Q: My target is subunit 31 of Mediator, the RNA polymerase II coactivator complex, from Agaricomycetes fungi. The starting design is a 74-residue minibinder.

Target: MSQPEDPRAANRARFELELEFVQSLANPFYLHSLAQQNILNQPAFINYLNYLQYWKDKDYARFILYPHALHHLDLLQHAQFRAEIGKDEWREYLNQKQFDHWRTWREPKRPSAVQPSNSQPNSNNIRLS

Starting design: GPEFPKLTKEQVEAQLEFIEKFPNSPVAISMLLAILANAGAEEAAAEVLEKLRGMSPEEQKEEIMRIVEELEKQ

Structure prediction before any mutation:
């Protein structure tokens, strides 16, 4: 029945949906999709992110499971960050990191995990260079 | 715990315009529920969310636009 630690039923939906949205900001592919939808630079969206800054206060931040969510919430206030998210180069970078992860896993060169990748030099090439 | 921040009339008006432009965006639903709760209709906000979760995207857009129009009459 206490209001402080268990939001009243009247406010539960607001709390849960705002939390879900703030946490979704941790996903860089989702941020790119918002840029592609032409949402990030809408003044109302930026104002909404400003409203959501209260999730950085300790009483709300304790519910955030993905620390990068709050970092991105702060960075999205900056036009330079919003512009970077929208670039195709940013999407290509994210895809390349995921592709290199799966390639390395599927193509182990030696039992000691020494792996020269032809298109993505391994640590041995970097070290010898 | 701390009170939810209030939305100004200007913020509400801007967010309603955003919702009309992007009614299928998940952020539009989040904004809509904050507006309803800010207007003192928190129980209605919970009912709206549950109703929307049971709808197709086309039905959601229609319902969201209906709610926006009703809010704009206030």
């Amino acid at each position: 029945m206490s209001q402080p630690e268990d939001p009243r039923a009247a406010n539960r939906a607001r709390f849960e949906l705002e939390l879900e949205f703030v946490q979704s900001l941790a996903n860089p592919f989702y941020l790119h999709s918002l840029a592609q939808q032409n949402i990030l630079n809408q003044p109302a969206f930026i104002n909404y992110l400003n409203y959501l800054q209260y999730w950085k206060d300790k009483d709300y931040a304790r519910f955030i499971l993905y620390p990068h969510a709050l970092h991105h919430l702060d960075l999205l206030q900056h036009a330079q960050f919003r512009a970077e998210i929208g670039k195709d180069e940013w999407r290509e970078y994210l895809n390349q990191k995921q592709f290199d992860h799966w390639r390395t896993w599927r193509e182990p060169k030696r039992p000691s995990a020494v792996q020269p990748s032809n298109s993505q030099p391994n640590s041995n090439n970097i070290r010898l260079s | 715990g701390p009170e939810f921040p209030k939305l100004t009339k200007e913020q509400v008006e801007a967010q309603l315009e955003f919702i009309e432009k992007f009614p299928n965006s998940p952020v539009a639903i989040s904004m809509l529920l904050a507006i309803l709760a800010n207007a003192g209709a928190e129980e209605a906000a919970a009912e709206v969310l549950e109703k929307l979760r049971g709808m197709s995207p086309e039905e959601q857009k229609e319902e969201i636009m209906r709610i926006v129009e009703e809010l704009e009459k206030q």

How does the design sit?

A: All structures and binding effects here are computed predictions; none were measured. The binder's opening loop lays P2, F4, P5 and L7 across a patch that includes target R14, F15, Y51, Y54 and Y60. Its first helix sets F18 against target I39, Q42, A44 and F45. Its second helix runs past target L17, with V27 against target F21, F45 and Y48, and its third reaches target A10 and N11 through E42. Each variant makes substitutions in the parent, meaning the best binder so far, and is compared with it.

Q: In the binder's loop, F4 rests on target N11, R14, F15 and Y54. Would you classify F4->M as affinity-enhancing, affinity-reducing or neutral?

A: Affinity-enhancing in the prediction, so it becomes the parent. Methionine touches just target R14 and F15, so added contact doesn't explain the gain. A flexible chain may fit here more comfortably than a rigid ring.

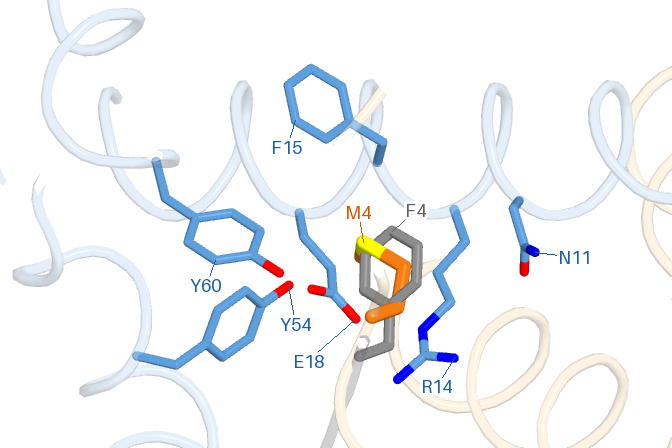
F4->M near target R14, F15 and Y54, with the old side chain gray, the new one orange and target residues blue. Throughout, dashed lines are the polar contacts of just the one model drawn; the description keeps to bonds found in a majority of the models.

Q: In the second helix, P26 has no steady target contact and S30 hydrogen-bonds to target Y48. Would I regret ordering P26->R + S30->V?

A: No, predicted binding improves, and both carry forward. R26 forms a salt bridge with target E20, while V30 trades the hydrogen bond for nonpolar contact with target L17. Binder Q11 also replaces P5 against target Y51. Either substitution could be responsible.

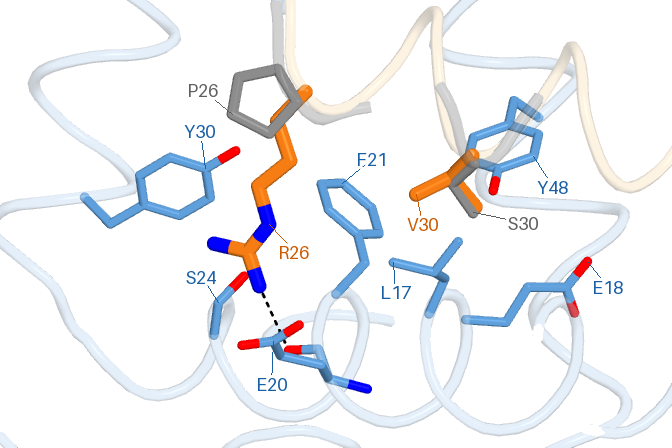
P26->R + S30->V with target L17, E20 and Y48.

Q: M4 now lies against target N11, R14, F15 and Y54. Does M4->L strengthen binding?

A: No, modelled binding stays about the same, so M4 remains. Leucine keeps target R14 and F15, which may be the contacts that matter here.

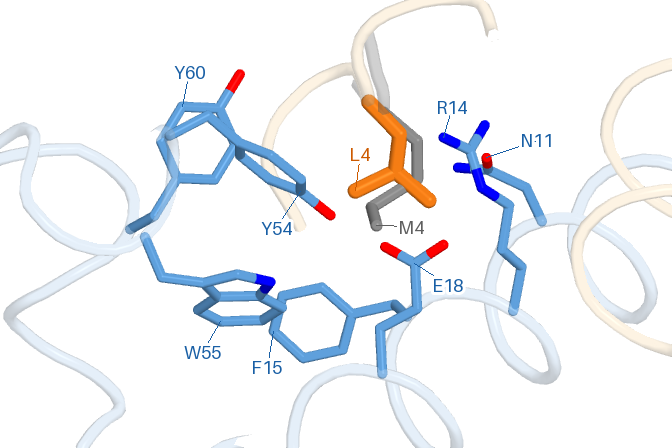
M4->L beside target N11, R14, F15 and Y54.

Q: R26 pairs with target E20. Does R26->A compromise binding relative to the parent?

A: No, it is predicted to match the parent, which stays. Alanine makes no lasting contact, so the salt bridge looks dispensable, perhaps because water competes for those charges. That points to V30 as the likelier source of the earlier gain.

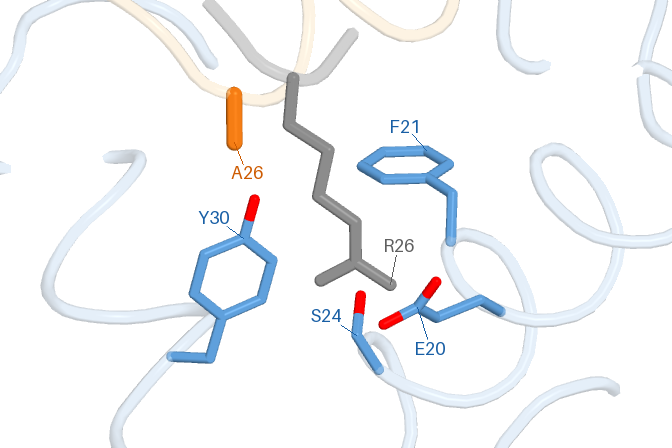
R26->A near target E20, F21 and S24.

Q: E50, in the third helix, has no steady partner on the target. Is it true that E50->D would leave binding unaffected?

A: Yes, essentially unaffected in the prediction, and the parent stands. Aspartate keeps the charge and likewise stays off the interface.

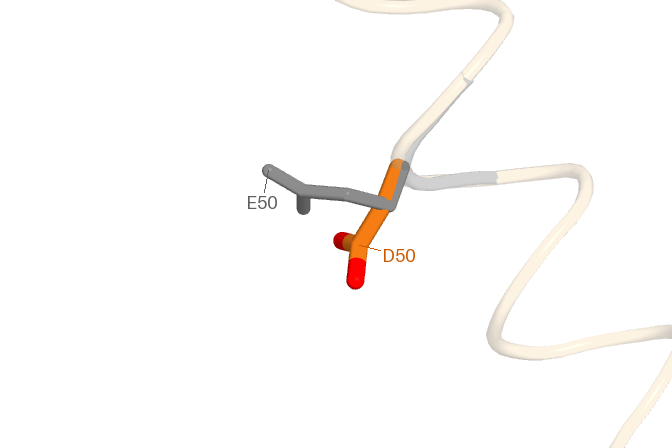
E50->D, with the old binder laid onto the new pose and no target residue close enough to draw.

Q: In that helix, E43 touches target E5, while E47 has no regular contact. How would you classify E43->A + E47->D?

A: Neutral for predicted affinity, so neither is kept. A43 only grazes target A10 and D47 finds no partner, suggesting the contact with target E5 contributes little.

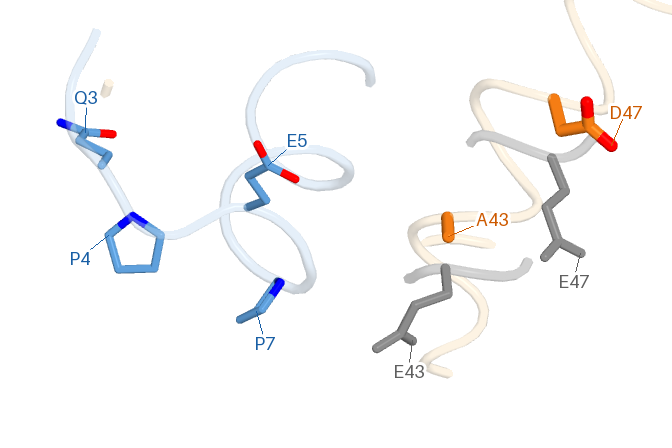
E43->A + E47->D near target P4, E5 and P7.

Q: Would I regret ordering E47->L, at that same noncontacting position?

A: Probably; computed binding gets worse, so E47 stays. Leucine doesn't engage the target either, and the contacts leave this loss unexplained.

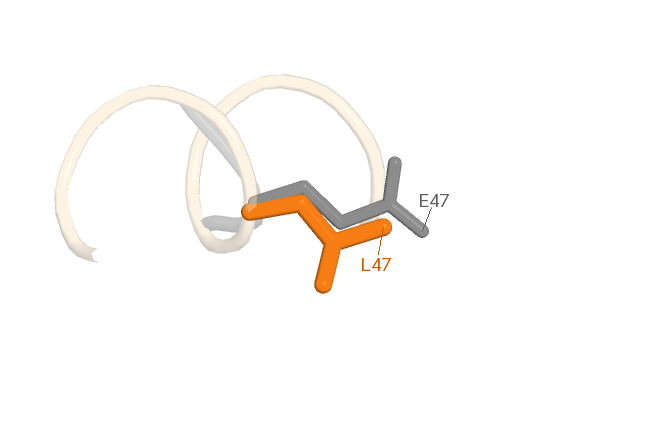
E47->L, with the old binder overlaid on the new pose and no target residue within drawing range.

Q: Back to M4, on target N11, R14, F15 and Y54. Does M4->Q strengthen binding?

A: No, expected binding is about level, and methionine is retained. Glutamine lies against target R14, F15 and Y54, hydrogen-bonds to that tyrosine and makes a backbone hydrogen bond with target Y60. Those bonds may only repay the cost of taking a polar group out of water.

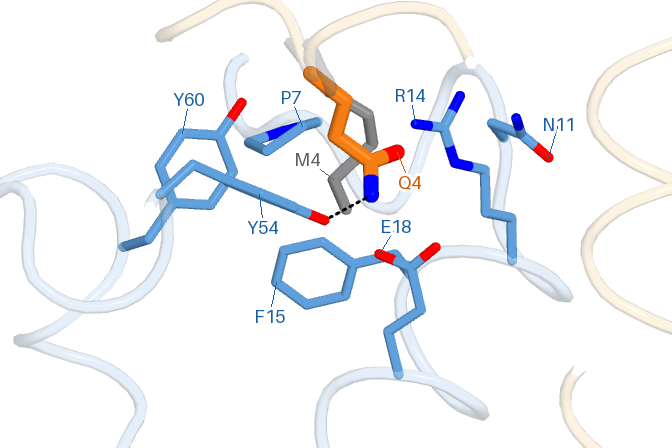
M4->Q among target R14, F15, Y54 and Y60.

Q: P5 has a backbone hydrogen bond to target R14 and leans on target Y54. E42 touches target A10, and E47 has no stable contact. Does P5->I + E42->I + E47->Q compromise binding?

A: Yes, predicted binding suffers, and all three are dropped. I5 preserves proline's contacts, I42 spreads over target A9, A10 and A13, and Q47 stays unengaged. The contacts reveal no culprit, but touching more of the target evidently guarantees nothing.

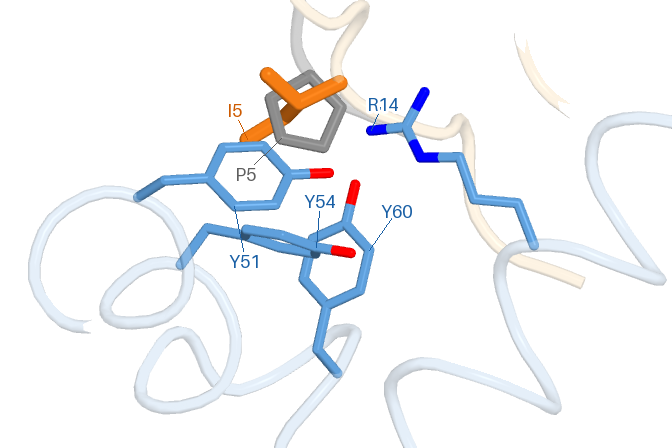
P5->I beside target R14, Y51 and Y54.

Q: A37, in the second helix, sits against target R14. Is it true that A37->V would leave binding unaffected?

A: No, binding is predicted to rise, and this becomes the parent. Valine reaches target A10 as well as R14, so its extra methyl groups plausibly fill a small gap. Elsewhere, binder L33 gains target A13, while F18 loses touch with target Q42 and A44.

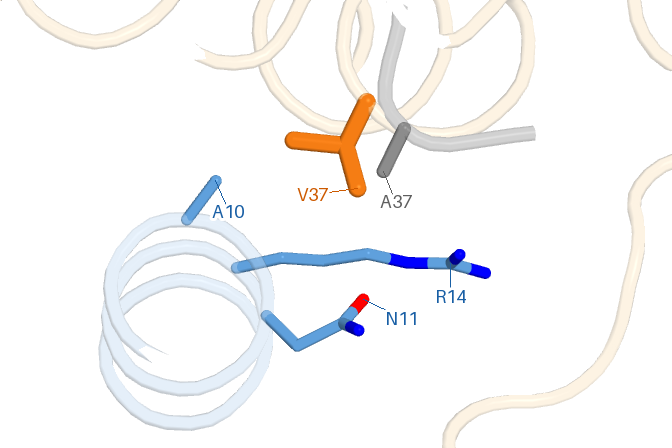
A37->V with target A10, N11 and R14.

Q: At the binder's tip, G1 has no settled contact. R26 pairs with target E20, and V27 nestles against target F21, F45 and Y48. How would you classify G1->D + R26->N + V27->W?

A: Strongly affinity-reducing in the model, so the parent is unchanged. D1 gains a salt bridge to target R12, N26 has none, and W27 meets target F21, L34 and I39, giving up target F45 and Y48. Since alanine is tolerated at binder position 26, oversized tryptophan is a reasonable suspect, though it isn't tested alone.

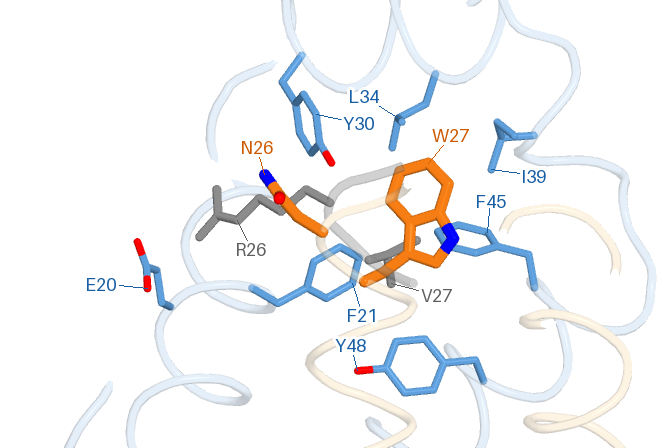
R26->N + V27->W among target E20, F21, L34, I39, F45 and Y48.

Q: In the first helix, F18 currently contacts target I39 and F45. Is F18->Y something I'd regret ordering?

A: Probably; predicted binding weakens, so phenylalanine stays. Tyrosine holds target F45 but loses I39. Its only addition is a hydroxyl, which likely sits poorly in this nonpolar patch.

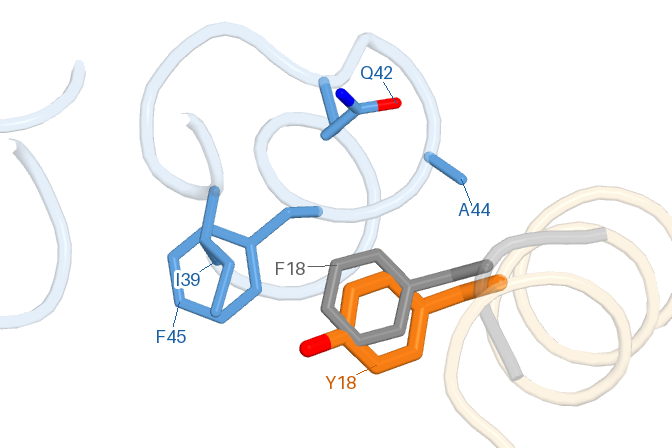
F18->Y beside target I39, Q42, A44 and F45.

Q: M4 touches target R14, F15 and Y54, and Q11, in the first helix, touches target Y51. Does M4->P + Q11->D strengthen binding?

A: No, computed binding gets far weaker, and neither is kept. Binder P4 retains only target R14, and D11 loses target Y51. Proline may constrain the loop badly, or aspartate may be too short and charged for the tyrosine; their effects can't be separated.

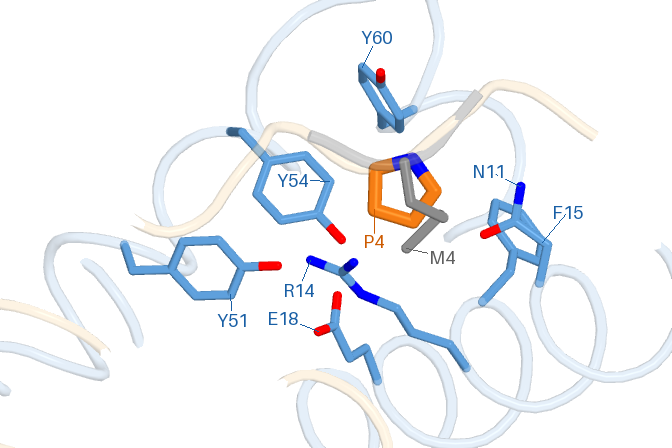
M4->P near target R14, F15, Y51 and Y54.

Q: P5 bonds through its backbone to target R14 and rests on target Y51 and Y54. A14, in the first helix, touches target A44, and L33, in the second, touches target A13, R14 and L17. Does P5->K + A14->E + L33->I compromise binding?

A: No, it's a predicted improvement and the new parent. K5 keeps proline's contacts and adds a backbone hydrogen bond to target Y51, plausibly using the amide hydrogen that proline lacks. E14 keeps target A44 and hydrogen-bonds to target N47, while I33 touches target R14 and L17. Binder F18 regains target Q42 and A44, and V30 reaches target F21, though Q11 leaves target Y51. The new bonds may help, but the credit belongs to the whole set.

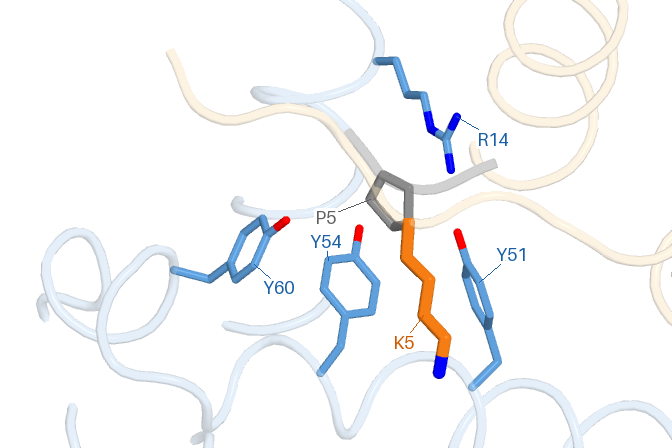
P5->K with target R14, Y51 and Y54.

Q: K5 has those backbone bonds, K21 in the first helix hydrogen-bonds to target Q42, and A45 in the third brushes target A10. Would K5->N + K21->S + A45->G leave binding unaffected?

A: No, predicted binding drops sharply, and the variant is discarded. None of the new residues holds a contact, the binder shifts, and E14 no longer nestles against target A44 and N47. Lost hydrogen bonds could contribute, as could glycine loosening the helix.

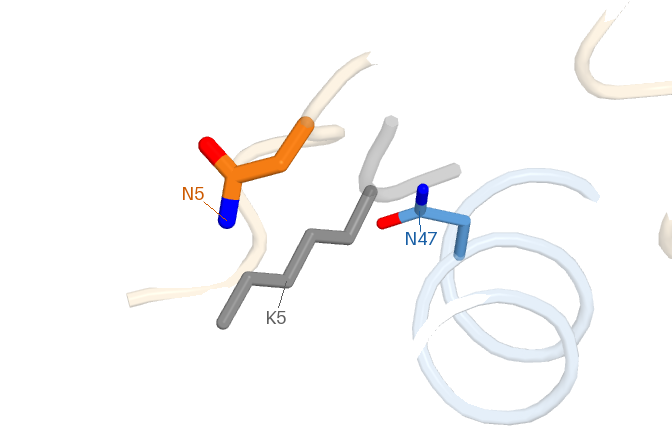
K5->N with target N47, the old binder laid onto the new pose.

Q: M4 now meets target R14, F15 and W55, and F18 meets target I39, Q42, A44 and F45. How would you classify M4->Q + F18->R?

A: Strongly affinity-reducing by prediction, so the parent stays. The variant can't be placed reliably, leaving its contacts unknown. Since M4->Q alone is neutral in an earlier parent, the likelier cause is arginine's charge entering a largely hydrophobic site.

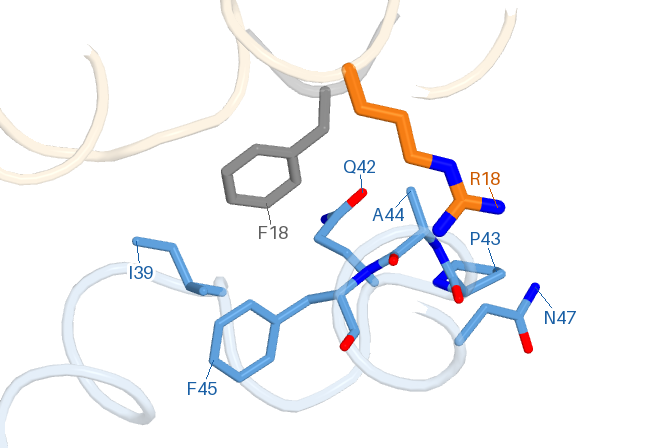
F18->R near target I39, Q42, A44 and F45, with the variant laid onto the earlier design's pose.

Q: K6, in the opening loop, only skims target Y51. Would I regret ordering K6->P?

A: Not really; expected binding is unchanged, and K6 remains. Proline's contact with target Y51 is just as faint, so this side chain probably matters little to the interface.

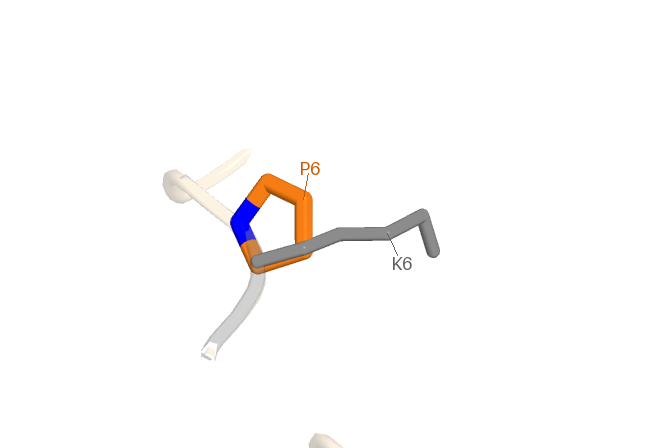
K6->P, with no target residue near enough to show.

Q: E43, in the third helix, now touches target P4. Does E43->R strengthen binding?

A: No, predicted binding stays about the same, and the parent is kept. Arginine just brushes target S2. With both removal and reversal of the charge tolerated, this position appears peripheral.

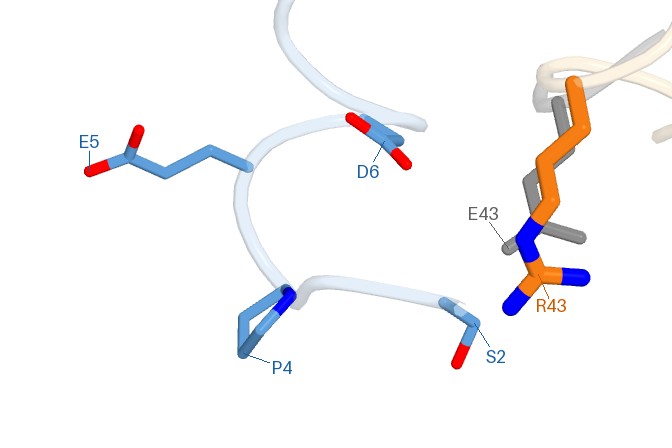
E43->R near target S2, P4, E5 and D6.

Q: Which design is best overall?

A: The one carrying F4->M + P5->K + A14->E + P26->R + S30->V + L33->I + A37->V. It is predicted to bind far better than the start, with a confidently modelled interface.

Final design: GPEMKKLTKEQVEEQLEFIEKFPNSRVAIVMLIAILVNAGAEEAAAEVLEKLRGMSPEEQKEEIMRIVEELEKQ

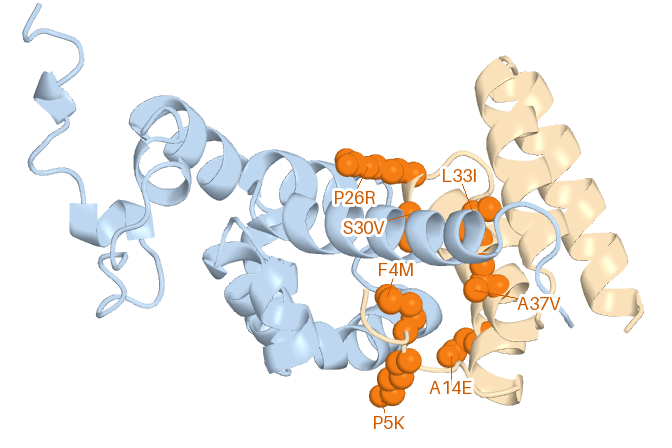
The final complex, with the target pale blue, the binder pale orange and side chains that differ from the start as orange spheres.

Q: What does this target want from a binder?

A: The predictions favor closely fitted nonpolar side chains on the binder's helices: F18 against target I39 and F45, V27 against target F21, F45 and Y48, V30 and I33 along target L17, and V37 on target A10 and R14.

In the binder's loop, they favor a flexible, nonaromatic residue at position 4 over target R14 and F15, with methionine, leucine and glutamine performing alike. The preferred design also has backbone hydrogen bonds from K5 to target R14 and Y51, and polar links from E14 to target N47 and from K21 to target Q42, though none is tested in isolation. Charge at binder positions 26 and 43 seems to matter little.

They argue against tyrosine, and probably arginine, at binder position 18, and against leucine at 47, for no evident reason. Tryptophan at 27, proline at 4 with aspartate at 11, and asparagine at 5 with serine at 21 and glycine at 45 are also best avoided, although that evidence comes only from combined substitutions.